Client: Which surface of this flowering-plant dihydroorotate dehydrogenase does my nanobody cover?

The target is: MASEDGVSKAEEFVYRISTANEWEELQKNGSVFGGELDKSSGFIHLSNLHQVQATLQNFFLNTKVDLYLLQIDAKKLGDGLVYEAMDGANSYPHFYGPSRSFSPLPLNAVTKAEKLSILDGRFKCSLLD

The starting nanobody is: QVQLVESGGGLVQAGDSLTLSCAASGRTLSLAGMGWFRQHPGKEREFVASIIWGSGRTYYADSVKGRFTISRDDVKNMVYLQMNSLKPEDTAVYYCAALRHYYFPTGPGGYGYWGQGTQVTVSS

Folding the sequences together gives this model.
Amino acid sequence: MASEDGVSKAEEFVYRISTANEWEELQKNGSVFGGELDKSSGFIHLSNLHQVQATLQNFFLNTKVDLYLLQIDAKKLGDGLVYEAMDGANSYPHFYGPSRSFSPLPLNAVTKAEKLSILDGRFKCSLLD
Amino acid sequence: QVQLVESGGGLVQAGDSLTLSCAASGRTLSLAGMGWFRQHPGKEREFVASIIWGSGRTYYADSVKGRFTISRDDVKNMVYLQMNSLKPEDTAVYYCAALRHYYFPTGPGGYGYWGQGTQVTVSS
């Protein structure tokens, strides 16, 4: 049972891989609960920048809808941002509400949103440069 | 909230083939993929193969590459493990598992649902 909050230094930014529909919902409603995977887990899945390309490659290559990479100000997530080690080696940022409740990701934490493209099997946008 | 039921295990001879099946039911739209692990007597579970919904990618343990193939049938919510050229060292309990996070397609940490296991025994 891991008791540490994260394994690496805190990052200024964390990232959300969003479908176009999720990004539209976030802008329209001011917050978003994410997809079924987030809802069933009870938190919003996020990534550090160095984790984004691998996550896209492993889980999103065949996605038939447009994808956006959202840059999120970690300070705006406050104590809701928790790094959890899922296999003992890597930790991933998760967003929770108070007392580990399930709370929506707020629009006011998003600092940039960029549409992702694919070139030669590799996802591209300026945030990933 | 996801149930996994394996089938297809049994006793075979070295060199034979066997197909394992895993039926998933419940909140299956919350899954990122499915995979197979196996457990030899007295040892920890080890990764065998996985297939990921959003990428179509498949992953294999080195010990089974070229012999085992994982596939899915989305209509039936089924995942299959075709095991060819079976060896006595493939003898284990095989577990179907379902991935509920966007991490570690080849490690157990991302797999949150597990079947009861099916025995595969390969005699020499």
């Amino acid at each position: 049972m891991a008791s540490e909050d994260g394994v690496s230094k805190a990052e200024e930014f964390v990232y959300r891989i969003s479908t176009a529909n999720e990004w539209e919902e976030l802008q329209k409603n001011g917050s978003v609960f994410g997809g079924e995977l987030d809802k069933s887990s009870g938190f919003i899945h996020l990534s550090n920048l160095h984790q984004v390309q691998a996550t896209l490659q492993n889980f999103f290559l065949n996605t038939k809808v447009d994808l956006y990479l959202l840059q999120i100000d970690a300070k705006k997530l406050g104590d809701g941002l928790v790094y959890e080690a899922m296999d003992g080696a890597n930790s991933y940022p998760h967003f929770y509400g108070p007392s580990r409740s399930f709370s929506p990701l707020p629009l006011n934490a998003v600092t940039k949103a960029e549409k992702l493209s694919i070139l030669d099997g590799r996802f591209k946008c300026s945030l990933l440069d | 909230q996801v149930q996994l039921v394996e089938s297809g295990g049994g006793l075979v001879q070295a060199g034979d083939s066997l197909t394992l099946s895993c039926a998933a039911s419940g909140r299956t739209l919350s899954l990122a993929g499915m995979g197979w692990f196996r457990q030899h007597p007295g040892k920890e579970r080890e990764f065998v193969a996985s297939i990921i919904w959003g990428s179509g990618r498949t992953y294999y343990a080195d010990s089974v590459k070229g012999r085992f193939t994982i596939s899915r049938d989305d209509v039936k919510n089924m995942v299959y493990l075709q095991m060819n050229s079976l060896k006595p060292e493939d003898t284990a309990v095989y577990y179907c598992a379902a991935l509920r996070h966007y991490y570690f397609p080849t490690g157990p940490g991302g797999y949150g649902y597990w079947g009861q296991g099916t025995q595969v025994t390969v005699s020499s």

Consultant: It covers the target's helical stretches around E36 and F59, the loop through N62, and a patch around M86 and Y92. Numbering is sequential along each chain, with no antibody scheme. All structures and binding effects here are computed, and only experiments could confirm them.

Client: What do R100→G and Y103→W do in CDR3?

Consultant: They are predicted to diminish binding, so the starting design remains the running best. R100's hydrogen bond to the target's S40 backbone gives way to a glycine backbone bond with S41. The larger W103 still lies against target M86 and Y92, but bonds to D87 instead of H94. Either substitution could be responsible.

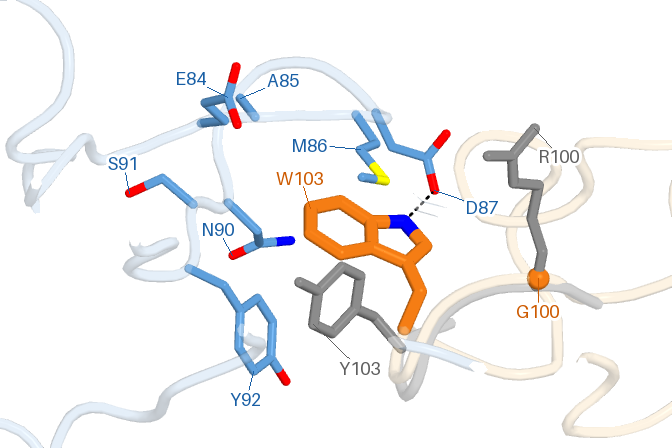
Y103→W and R100→G, with target M86, D87 and Y92; old side chains are gray, new ones orange and target residues blue. In every panel, a dashed line is a polar contact in that particular model; the discussion ignores those that don't recur across predictions.

Client: What about G54→F with Y102→W?

Consultant: The predicted effect is strongly negative. Originally, G54 in CDR2 makes backbone hydrogen bonds with target L61 and N62, while Y102 nestles against target L37, F59 and F60. The mutant cannot be placed reliably, so crowding by the larger rings is only a guess.

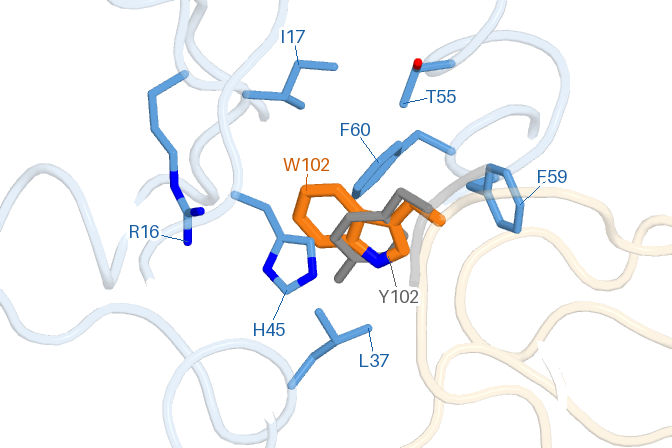
Y102→W with target L37, H45, F59 and F60.

Client: And S30→N with H101→S?

Consultant: Predicted affinity decreases. In CDR1, residue 30 shifts from target E36 to S40. In CDR3, H101 rests on target F43 and hydrogen-bonds to H45, whereas serine only grazes the surface, perhaps because it is too short.

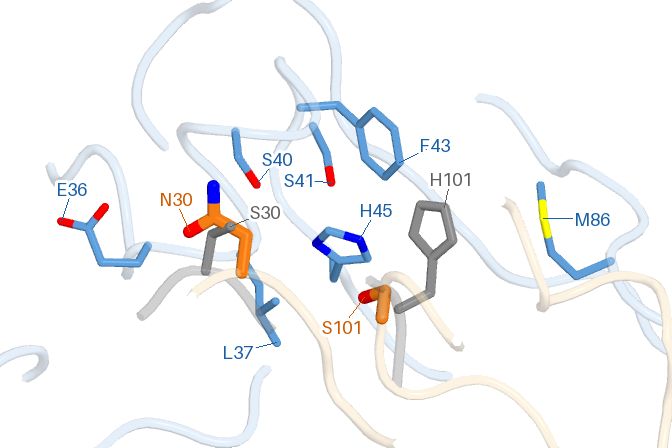
H101→S and S30→N with target E36, S40, F43 and H45.

Client: How do L31→V and G109→S fare?

Consultant: They are predicted to be beneficial, and both enter the running best. G109 only brushes target M86, but serine hydrogen-bonds to its backbone, and the binder's Y102 gains contact with target H45. Residue 31 has no steady contact in either form. The new bond is a plausible cause, though the pair is never separated.

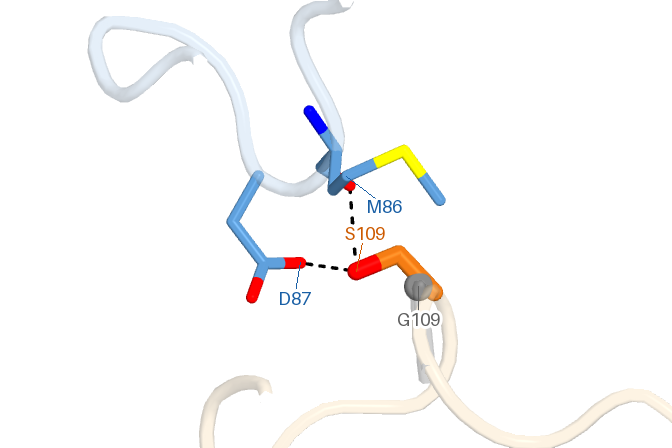
G109→S with target M86 and D87.

Client: On that background, what of G54→F, S55→W and F104→R?

Consultant: This mutant is predicted to be highly damaging. In the running best, G54 and S55 hydrogen-bond along the target's N58 to T63 stretch, and F104 leans on target D87, N90 and Y92. No dependable arrangement emerges for the mutant, so its contacts offer no explanation.

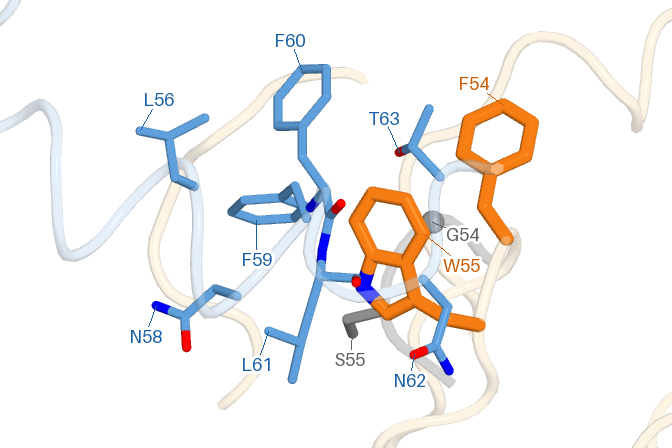
S55→W and G54→F, overlaid on the earlier design's pose, with target N58 through T63.

Client: What happens with G54→N and G110→L?

Consultant: Predicted affinity decreases sharply. N54 loses glycine's backbone bonds and only skims target F59, N62 and T63. L110 reaches target M86, where glycine has no lasting contact, but other CDR3 contacts with target H45, N58 and D87 disappear.

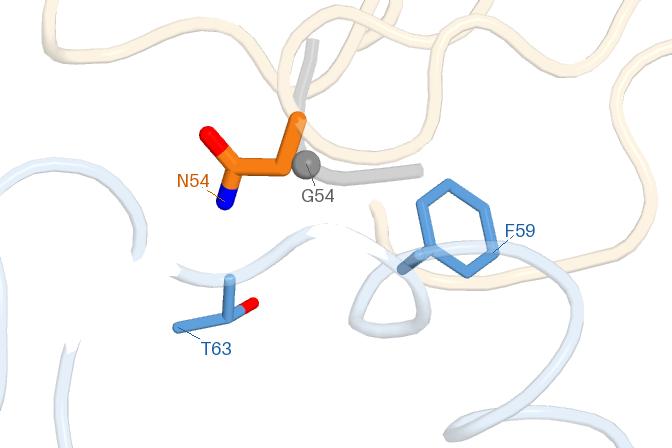
G54→N with target F59 and T63.

Client: And L99→F with G107→T?

Consultant: The pair is predicted to be deleterious. Residue 99 sits against target F59 either way, and T107 adds only a faint touch on target D87. Meanwhile G54 loses its bonds to target L61 and N62, suggesting that CDR3 changes can shift CDR2.

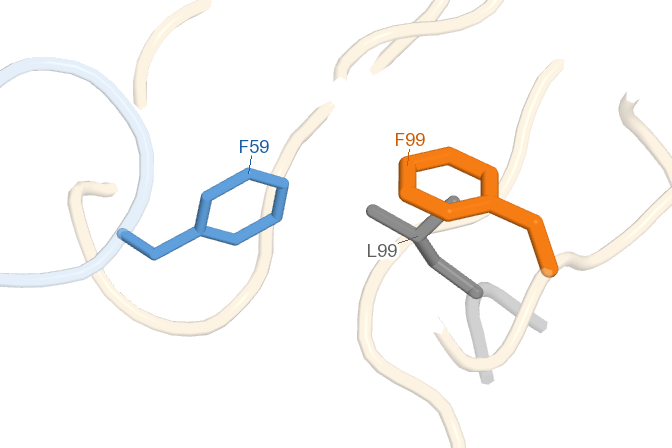
L99→F with target F59.

Client: Suppose G54→N, L99→F and F104→P come together?

Consultant: They are predicted to boost binding greatly, and all join the running best. Where glycine offers only backbone, N54 hydrogen-bonds to target T63 and the backbone of F59, L61 and N62. F99 stays on target F59, while P104 gives up most of the old ring's packing. Both N54 and F99 appear in earlier losing mutants, so context matters. Perhaps this combination seats the loops so that the amide can reach its partners.

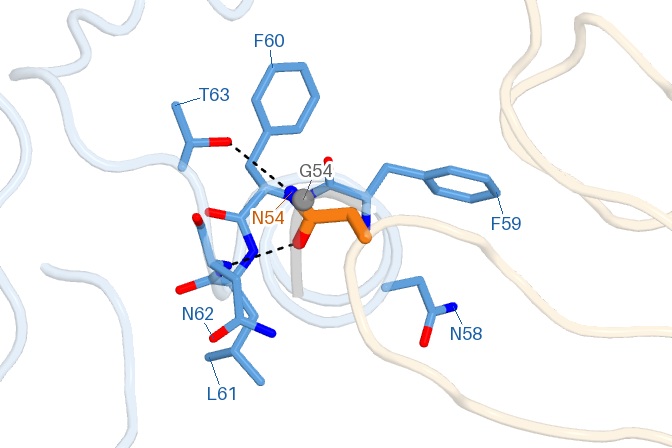
G54→N with target F59, L61, N62 and T63.

Client: From there, what do R100→Q and G107→K do?

Consultant: Their predicted effect is negative. Glutamine keeps much of arginine's contact with target L37, S40 and H45, and K107 turns a light touch on target D87 into a hydrogen bond. However, the binder's R27 loses its salt bridge to target E36, and N54 its bond to target F59, which may outweigh the gains.

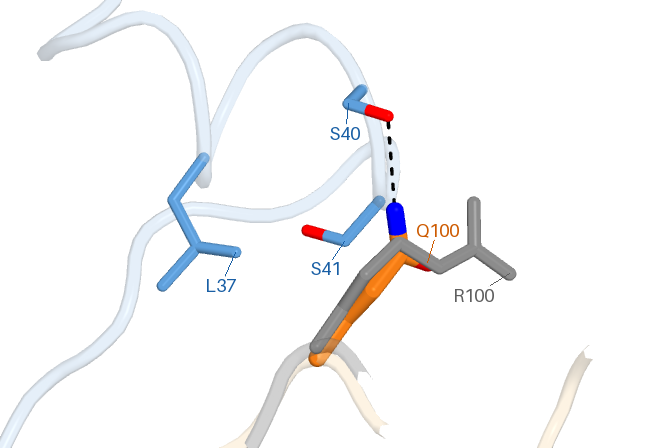
R100→Q with target L37, S40 and S41.

Client: How about I52→R, R100→N and Y102→T?

Consultant: They are predicted to diminish binding severely. Beforehand, I52 covers target N58 and F59, R100 bonds to target S40, and Y102 contacts a largely hydrophobic patch including target L37 and F60. Losing nonpolar packing could matter, but the mutant's placement is too uncertain to tell.

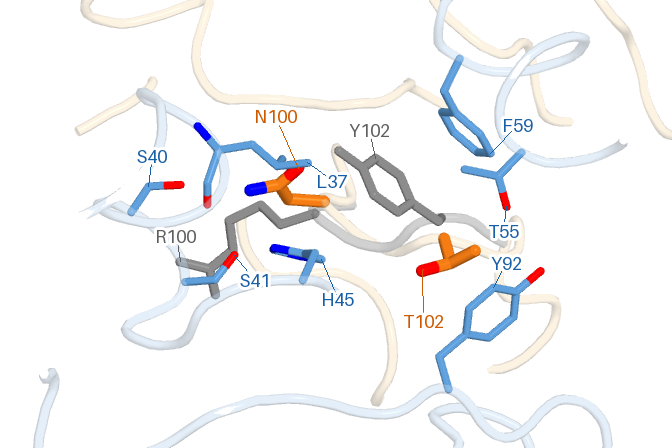
Y102→T and R100→N, overlaid on the earlier design's pose, with target L37, S40, H45 and F59.

Client: What follows from S30→F and T106→N?

Consultant: A large decrease in predicted affinity. S30 touches target E36 and makes a backbone bond to S40, whereas phenylalanine hardly engages, and R27's salt bridge goes too. Residue 106 only grazes target D87 either way. A bulky ring may suit the polar edge near E36 poorly.

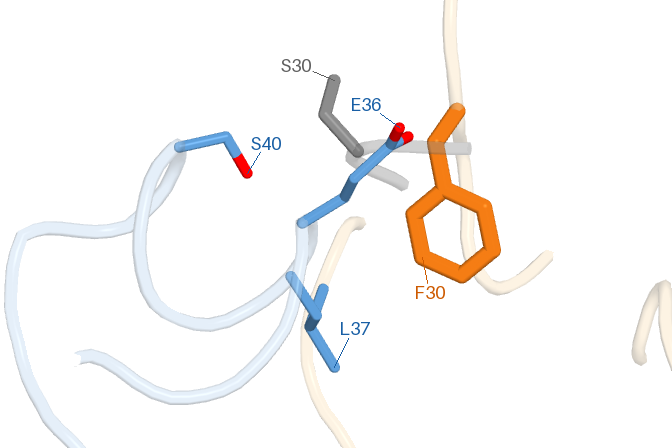
S30→F with target E36, L37 and S40.

Client: And N54→K, Y102→W and Y103→W?

Consultant: That combination is predicted to be strongly deleterious. It replaces the amide bonded to the target's N62 loop and enlarges the rings lying on target F59 and Y92. Without a trustworthy model of the complex, the new contacts are unknown.

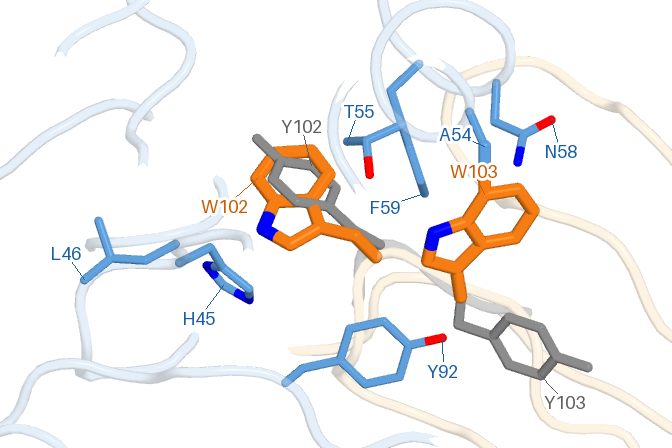
Y102→W and Y103→W with target H45, T55, F59 and Y92.

Client: What about N54→L with Y103→H?

Consultant: Predicted affinity decreases steeply. Histidine keeps tyrosine's contact with target Y92. Leucine touches target F60 and T63 but makes none of asparagine's hydrogen bonds. Since leucine and asparagine are similar in size, lost polarity is a likely explanation.

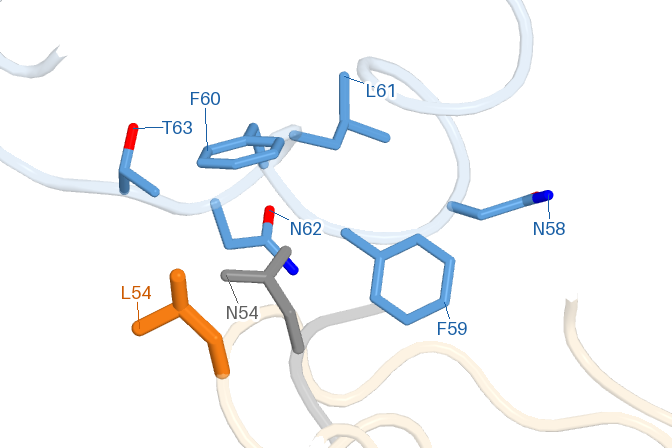
N54→L with target F59, F60, N62 and T63.

Client: How do S30→T and H101→W compare?

Consultant: They are predicted to be neutral, leaving the running best unchanged. Threonine preserves serine's contacts with target E36 and S40. Tryptophan extends histidine's packing on target M86 to E84, A85 and H94, yet the wider contact brings no evident net gain.

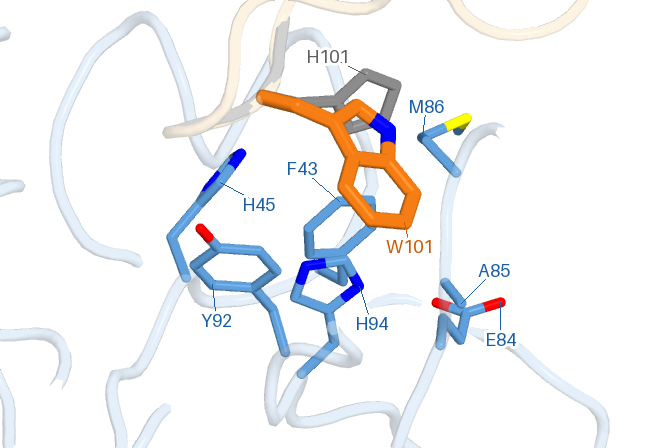
H101→W with target E84, A85, M86 and H94.

Client: And N54→T with Y102→F?

Consultant: The predicted effect is very negative. Phenylalanine retains tyrosine's packing partners, but threonine keeps only the bond to the target's F59 backbone, and neighboring S55 loses contacts with target N58. That points toward position 54, although a role for tyrosine's hydroxyl cannot be excluded.

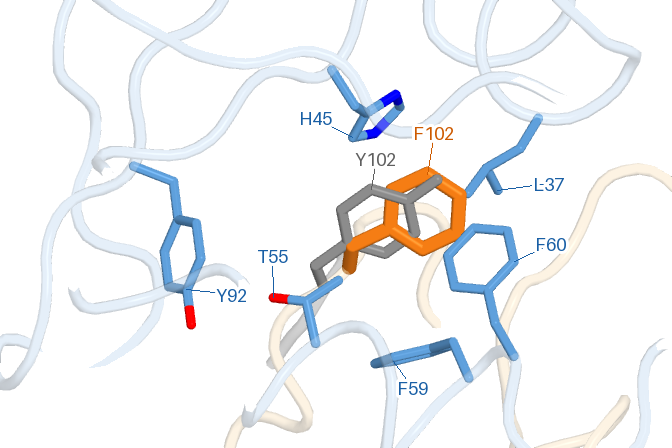
Y102→F with target L37, H45, T55, F59 and F60.

Client: What do T28→I and G110→L do?

Consultant: They are predicted to be advantageous, and both are kept. Residue 28 makes no steady contact before or after. G110 merely brushes target M86, whereas leucine rests against D87, and the binder's G107 gains a backbone bond to that aspartate. L110 also appears in an earlier losing mutant, so any benefit seems to depend on its surroundings.

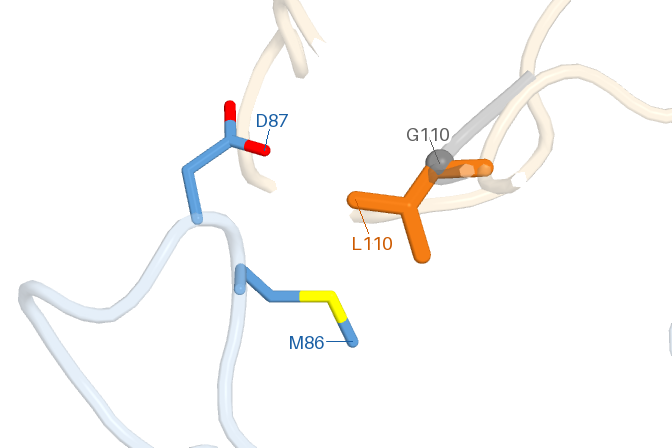
G110→L with target M86 and D87.

Client: Which design is best overall?

Consultant: The one carrying T28→I, L31→V, G54→N, L99→F, F104→P, G109→S and G110→L. Its predicted binding is far better than the starting design's, and its interface is modelled with confidence.

Its sequence is: QVQLVESGGGLVQAGDSLTLSCAASGRILSVAGMGWFRQHPGKEREFVASIIWNSGRTYYADSVKGRFTISRDDVKNMVYLQMNSLKPEDTAVYYCAAFRHYYPPTGPSLYGYWGQGTQVTVSS

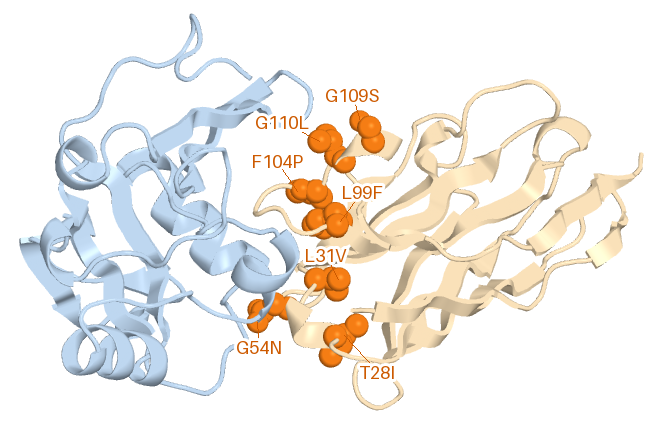
The final complex, with the target pale blue, the binder pale orange and side chains that differ from the start as orange spheres.

Client: So what does this target want from a binder?

Consultant: The predictions favor hydrophobic packing around target F59, supplied by the binder's A32, I52, F99 and Y102. Beside it, they favor asparagine at binder position 54 to hydrogen-bond with the target's loop, at least alongside F99 and P104. On one flank, R27, a small polar residue at 30 and R100 engage target E36 and S40. On the other, H101, Y103 and L110 cover target M86, D87 and Y92.

They disfavor mutants with phenylalanine, lysine, leucine or threonine at 54, tryptophan or threonine at 102, phenylalanine at 30, or glycine, glutamine or asparagine at 100. Because substitutions always come in groups, these individual preferences remain inferences.